The target is the site-specific recombinase XerD from Ferrimonas.

Target sequence: MGQLMPGDTSAELLSLSPALVYLQELGSDLSRQKMISYLNVIARLLNLDHYRQIDWAVIGKPQVLYLLDQLRRGALMRRPSDQGRSPNTVNLYLALIKGVARRAYEMGLYEHRHYSQIQSIRRLRGSRVSKGREVSKAEIQSLLTQCRQDSGPKGCRDFALLSLLFGTGVRRAELVGIDLAHLDRDQATVRVIGKGNKERLLYLNPSTLTALIEYIDTLRGDADGPLFQPITKLGDLISRRMTPQAVKVIIDARNRQARVASFSPHDGRRTFATQLLGKGVDLHTVQRLMGHASIDTTRQYDMRGEEVMRQAVSLLE

Starting minibinder: SIEDIATKEQLETFRKLASSNPDKTIEQLLIEWALAFEDTEEGDWTEEQLAEKFEVLKKIFEEEFQ

This is the structural model for those sequences.
Amino acid sequence: MGQLMPGDTSAELLSLSPALVYLQELGSDLSRQKMISYLNVIARLLNLDHYRQIDWAVIGKPQVLYLLDQLRRGALMRRPSDQGRSPNTVNLYLALIKGVARRAYEMGLYEHRHYSQIQSIRRLRGSRVSKGREVSKAEIQSLLTQCRQDSGPKGCRDFALLSLLFGTGVRRAELVGIDLAHLDRDQATVRVIGKGNKERLLYLNPSTLTALIEYIDTLRGDADGPLFQPITKLGDLISRRMTPQAVKVIIDARNRQARVASFSPHDGRRTFATQLLGKGVDLHTVQRLMGHASIDTTRQYDMRGEEVMRQAVSLLE
Amino acid sequence: SIEDIATKEQLETFRKLASSNPDKTIEQLLIEWALAFEDTEEGDWTEEQLAEKFEVLKKIFEEEFQ
Repeated sequence: MGQLMPGDTSAELLSLSPALVYLQELGSDLSRQKMISYLNVIARLLNLDHYRQIDWAVIGKPQVLYLLDQLRRGALMRRPSDQGRSPNTVNLYLALIKGVARRAYEMGLYEHRHYSQIQSIRRLRGSRVSKGREVSKAEIQSLLTQCRQDSGPKGCRDFALLSLLFGTGVRRAELVGIDLAHLDRDQATVRVIGKGNKERLLYLNPSTLTALIEYIDTLRGDADGPLFQPITKLGDLISRRMTPQAVKVIIDARNRQARVASFSPHDGRRTFATQLLGKGVDLHTVQRLMGHASIDTTRQYDMRGEEVMRQAVSLLE
Repeated sequence: SIEDIATKEQLETFRKLASSNPDKTIEQLLIEWALAFEDTEEGDWTEEQLAEKFEVLKKIFEEEFQ
């Protein structure tokens, strides 16, 4: 009995799938493809390879709450985020789950109480707009001074790390992904992997470049590999990539030591952008320095644009 | 249409930013808006798409917050 009989087709098995019924009732191919992408994220959170493998009969309120918590925390995002998924994105997942659950109930897979418990789950409130702050120039100087007062290896590394964060607005995930080979001392640039898995350049002002060179020449050395590396309690660099969470740990420790109010690595990006706007840098240049949009075409570098970006970051000396 | 250029969440987020931050310029508001979406799948856009969204948001700012 290893094969399906004629008449017991994949169509009959598919008609028993509440997710497939839900998807077929969507009004556009674009909406369907988006919801398939979401269903596959859900499948992977359940340790499955494909959304067709989800057994909706065993998905109850506790499983849905687990999924929503993981989604809110940013599980399976391509790039880690300090903020996870937005409430509205999590609510789209909840609406999807409720829609599929309705089809499961109509198909007889749920008792009424089970269905009512899933439907009772409330939407998240809010937006993404209330979590960050700008870090003042005085606070930045206090942090950098505290790093200098730490005579150990962590002081040197953290001085360079914070200088890069505030001097370029680099994303936390990008920062930990920088290899030594991505630094060009002569051009004062760092290559990073940005949106859409595309490369972009960070332009370094003189003080940021100096901080990086000091760290490399006095502590890190010239070996291939990650630019920023973990440091043991004994002060030894470990030749491996730092985690994005380690950046937050570093920031929290330096905030405490410098008596600076809490901020996230994402607030470094906010501060960088706000300072550039305050110096009169145009919005287009700020957006390019931030890497807010992917460049989808292969086009020659615009040398005039590169000079504008170099001049902009130099305003933050 | 507006809905073809910016999602309901994108528009709602901008209105909250603008109403909550009356002292910020339109450029500052657009930066904060872009930061809110930069690490999401909803924020995977081209420079052309971002410019179109910015034009819609500028229009909302002029019509509803000036």

All structures and binding effects described here are computed, not measured in a laboratory.

What happens when the binder takes Glu9 to Tyr and Thr46 to Phe? Glu9, in the first helix, rests against the target's Asn88, while loop residue Thr46 grazes its Ala293 and Ser294. The pair is predicted to be highly damaging and is dropped. Neither ring finds a steady partner and the binder docks differently, perhaps because the added bulk fits poorly.

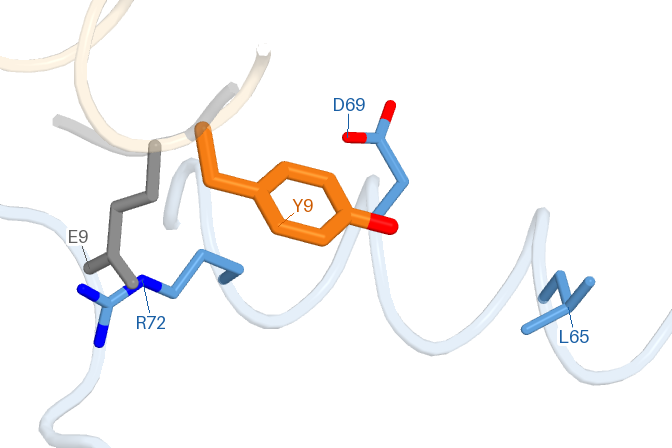
Glu9 to Tyr, with the old binder overlaid on the new pose, shows the old side chain in gray, the new in orange, and target Leu65, Asp69 and Arg72 in blue. Only one of the repeated predictions is pictured each time, with dashes for its possible hydrogen bonds; only those that persist from model to model count as bonds in the text.

How do Ala34 to Ser and Glu47 to Arg fare? Ala34, in the second helix, touches target His292. Glu47, in the third, forms salt bridges with target Arg288 and Arg299. This mutant is predicted to be damaging and is set aside. The binder shifts, Ser34 only brushes target Gln287, and Arg47 lies beside target Arg288, where repulsion probably replaces attraction.

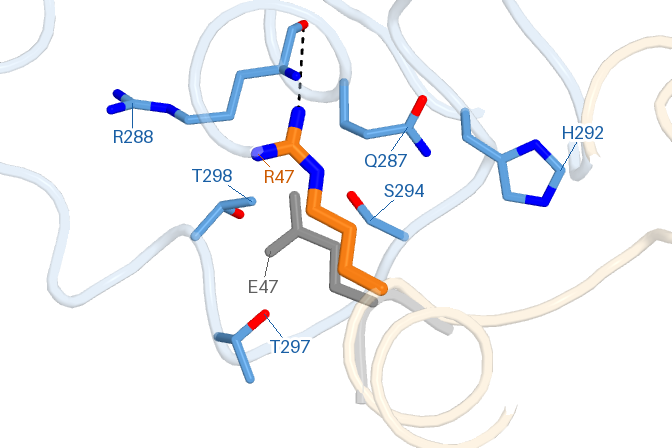
Glu47 to Arg is overlaid in the new pose near target Arg288 and Thr298.

What about Ala36 to Leu with Asp39 to Leu? Ala36 sits against target Arg128, and Asp39, in the following loop, pairs with target Arg171. The predicted effect is severely damaging, so neither stays. No reliable pose emerges, leaving crowding and loss of charge as guesses only.

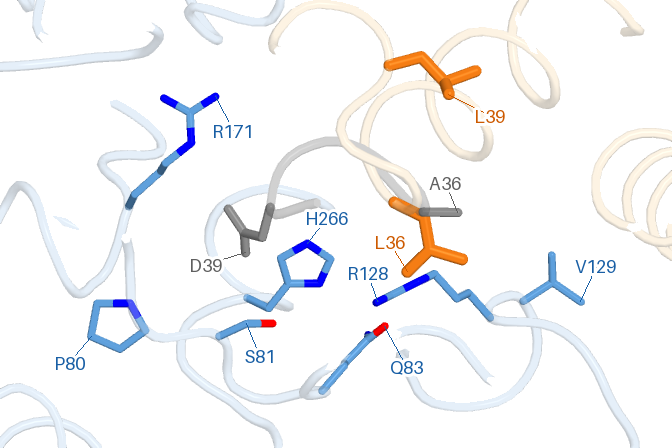
Ala36 to Leu and Asp39 to Leu are placed on the earlier pose beside target Arg128 and Arg171.

What do Glu12 to Met and Lys16 to Ile do in the first helix? Glu12 has no lasting contact, and Lys16 leans on target Ser127. The pair is predicted to be tolerated, with no clear gain, so the starting design stays. In a shifted pose, both new side chains reach target Leu92, and Met12 also meets target Met35. These hydrophobic contacts may merely offset what is given up.

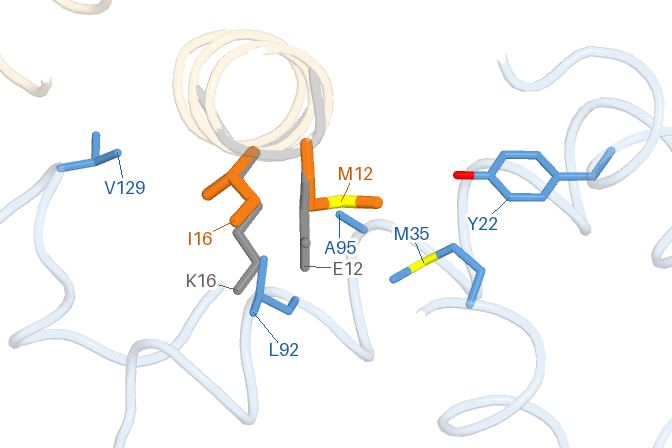
Glu12 to Met and Lys16 to Ile are overlaid in the new pose with target Met35 and Leu92.

Suppose the mutations are Glu42 to Tyr and Glu47 to Asp? Loop residue Glu42 lacks a steady partner, whereas Glu47 bridges target Arg288 and Arg299. Predicted to be highly damaging, this mutant is discarded. Tyr42 engages nothing, and in a different pose Asp47 pairs with target Arg171, close to the target's like-charged Glu174. The shorter acid may be unable to reach the original partners.

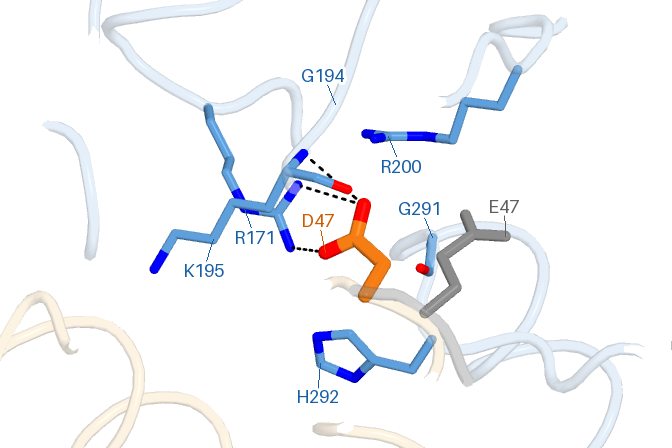
Glu47 to Asp is overlaid in the new pose near target Arg171 and Lys195.

What follows from Glu27 to Asp and Phe54 to Asn? Glu27, in the second helix, touches target Leu277, and Phe54, in the third, lies against target Leu283 and Gln287. Together they are predicted to be advantageous, giving the best design so far. Asp27 keeps its contact, Asn54 hydrogen-bonds to Gln287, and binder Leu50 now reaches target His292. A polar partner may suit the glutamine's amide, though either mutation could be responsible.

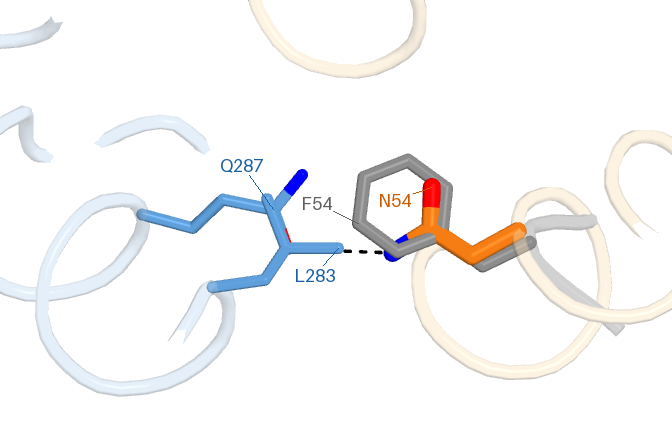
Phe54 to Asn appears with target Leu283 and Gln287.

How does the loop respond to Glu38 to His and Glu41 to Asp? Glu38 forms salt bridges with target Arg171 and Arg269 and hydrogen bonds with target His266 and His292, while Glu41 has no firm contact. The pair is predicted to be damaging and is left behind. His38 hydrogen-bonds to Arg171 and the target's backbone, and Asp41 skims target Lys195. Hydrogen bonds probably cannot replace a negative charge between arginines.

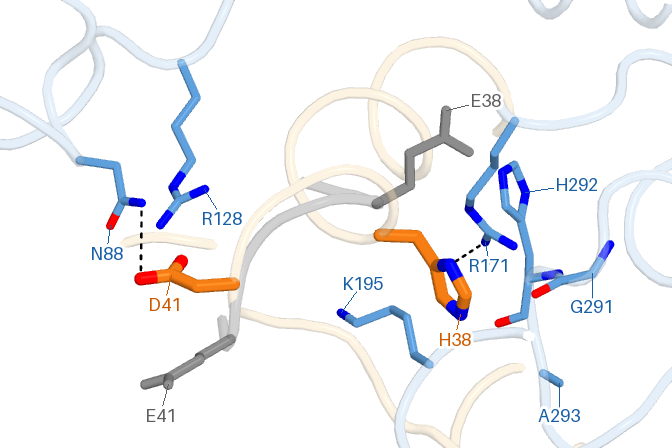
Glu38 to His and Glu41 to Asp are shown with target Arg171, Lys195 and His292.

And Leu35 to Ile with Ala36 to Arg? Leu35 nestles among the target's His266, Arg270, Met290 and His292, while Ala36 now just grazes its Gln83 and Arg128. The mutations are predicted to be neutral and are not kept. The binder shifts, Ile35 retains only Arg270 and Met290, and Arg36 approaches the like-charged Arg270. These contacts do not explain why the design holds up.

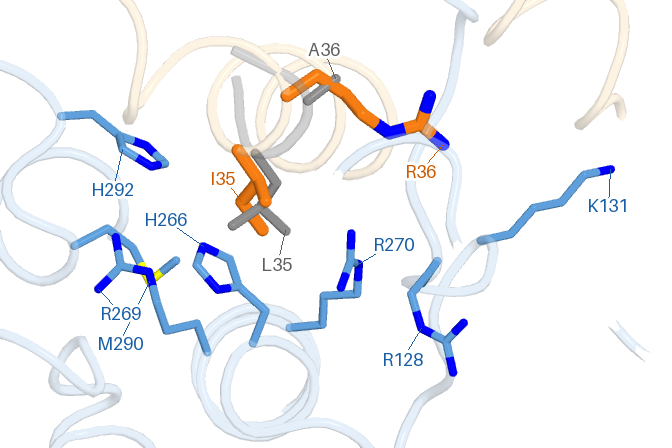
Leu35 to Ile and Ala36 to Arg appear among target Arg128, Arg270 and Met290.

What comes of Lys16 to Glu and Trp45 to Pro? Lys16 lightly touches target Ser127 and Val129, and loop residue Trp45 holds target Ser294 through backbone hydrogen bonds. The combination is predicted to be advantageous, and both join the best design so far. Glu16 settles against Val129, and Pro45 preserves the bonds to Ser294. Proline may stiffen the loop, and an acid may suit this arginine-rich surface.

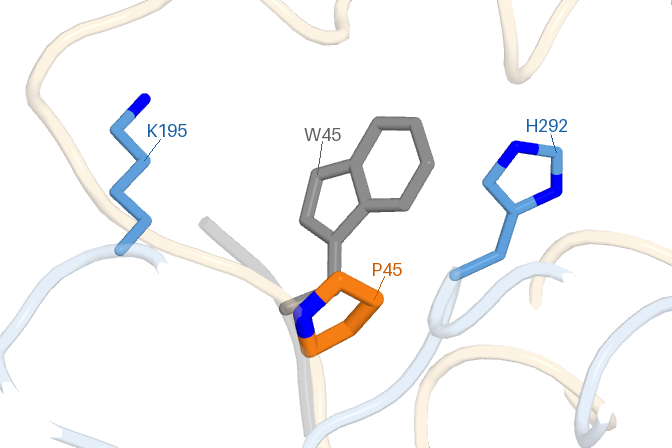
Trp45 to Pro is drawn with target Lys195 and His292.

Where do Ala6 to Leu and Leu35 to Met lead? Ala6, in an early loop, makes no steady contact, and Leu35 now touches target His266 and Arg270. This mutant is predicted to be advantageous and is carried forward. Leu6 remains unengaged, while binder Met35 keeps both contacts and adds target Arg269 and Met290. Its long, flexible chain plausibly fills this site better than branched leucine or isoleucine, although its effect is not isolated.

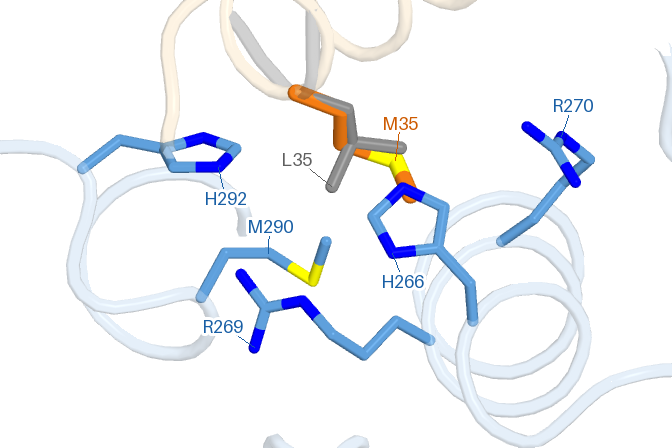
Leu35 to Met is overlaid in the new pose among target His266, Arg269, Arg270 and Met290.

What is the effect of Ala36 to Gly and Asp39 to Ser? Ala36 now rests on target Arg128 and bonds to it through the backbone. Asp39 pairs with that arginine and hydrogen-bonds to target Ser86 and Thr89. The mutant is predicted to be strongly damaging and is dropped. The pose shifts, leaving Gly36 faintly touching Arg128 and Ser39 brushing target Lys195. Losing the acid's network probably hurts, and glycine may loosen the helix.

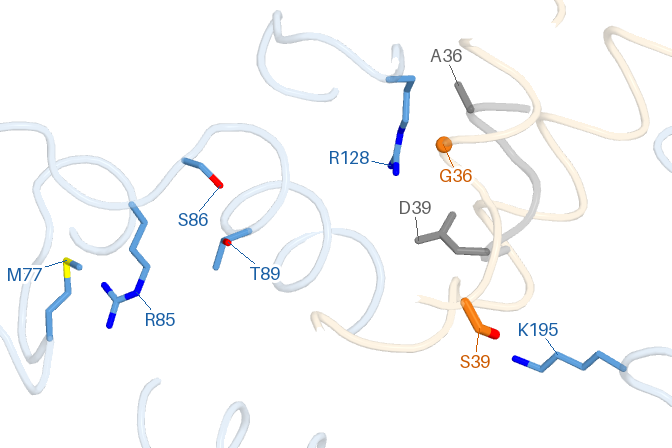
Asp39 to Ser and Ala36 to Gly appear with target Ser86, Thr89 and Arg128.

How about Glu32 to Ile and Leu50 to Ala? Glu32 forms a salt bridge with target Arg270, and Leu50 lies against target Gln287 and His292. The prediction is that they are damaging, so neither is retained. Ile32 still touches Arg270 but cannot pair with its charge, and Ala50 hardly reaches Gln287. Either loss could account for the result.

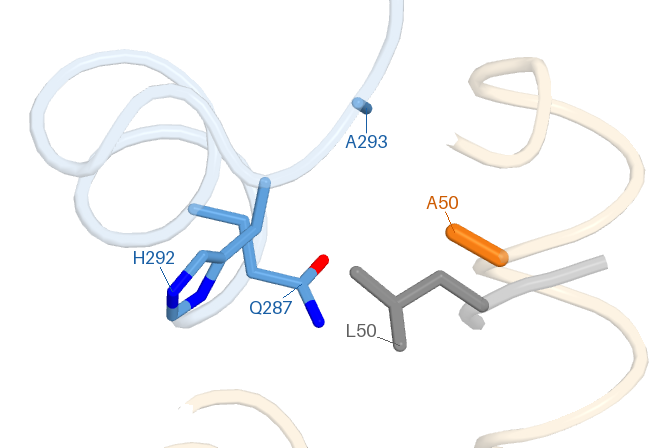
Leu50 to Ala is shown beside target Gln287 and His292.

What changes with Ile31 to Leu and Glu47 to His? Ile31 contacts target Leu283 and Val286, and Glu47 still pairs with target Arg288. The mutant is predicted to be damaging and is passed over. Leu31 adds target Ala273 and Leu277, while His47 touches Arg288 without a salt bridge. The missing charge seems to outweigh the extra packing.

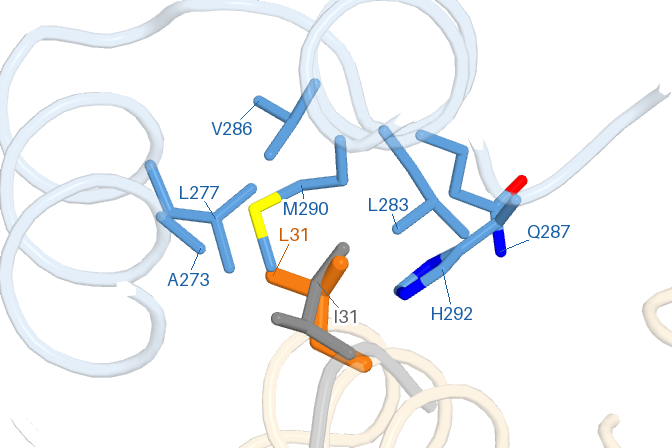
Ile31 to Leu appears among target Ala273, Leu277, Leu283 and Val286.

What do Phe37 to Glu and Glu38 to Tyr bring? Phe37, ending the second helix, lies on target Arg128, and Glu38 bridges target Arg171 and Arg269. The pair is predicted to be severely damaging and is discarded. Glu37 finds no steady partner, Tyr38 makes only glancing contacts, and the binder shifts so that its Asp39 takes over Arg171 and Arg269. As with histidine, a ring at position 38 seems a poor substitute for the acid.

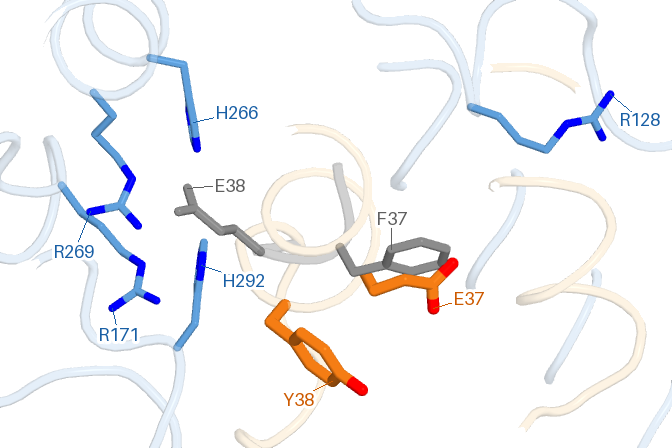
Glu38 to Tyr and Phe37 to Glu are drawn with target Arg128, Arg171 and Arg269.

Which design is best overall? It combines Ala6 to Leu, Lys16 to Glu, Glu27 to Asp, Leu35 to Met, Trp45 to Pro and Phe54 to Asn, a set predicted to be highly advantageous relative to the start.

Final sequence: SIEDILTKEQLETFRELASSNPDKTIDQLLIEWAMAFEDTEEGDPTEEQLAEKNEVLKKIFEEEFQ

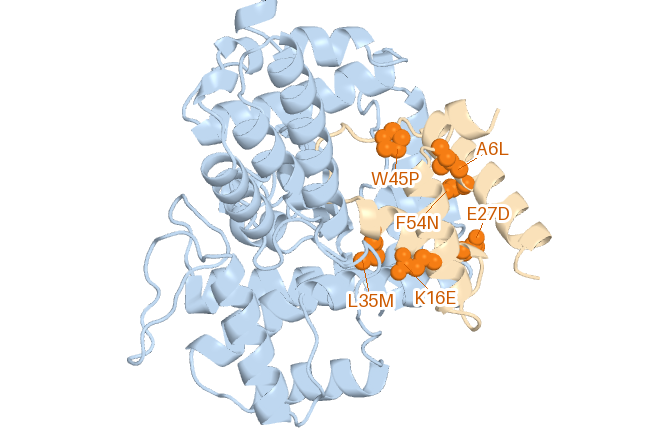
The whole final complex shows the target in pale blue, the binder in pale orange, and side chains that differ from the start as orange spheres.

What does this target want from a binder? The predictions favor acids facing its arginines: binder Glu38 at target Arg171 and Arg269, Glu47 at target Arg288, Asp39 at target Arg128, and Glu32 at target Arg270. They also favor hydrophobic packing, with binder Met35 reaching target Met290, Ile31 on target Leu283 and Val286, Leu50 on target His292, and Ala36 and Phe37 on target Arg128. Proline suits binder position 45, and a small amide suits position 54.

Because the mutations come in pairs, these individual preferences are inferences. The predictions argue against removing the paired acids, shortening or reversing the charge of binder Glu47, and trading a salt bridge for extra packing.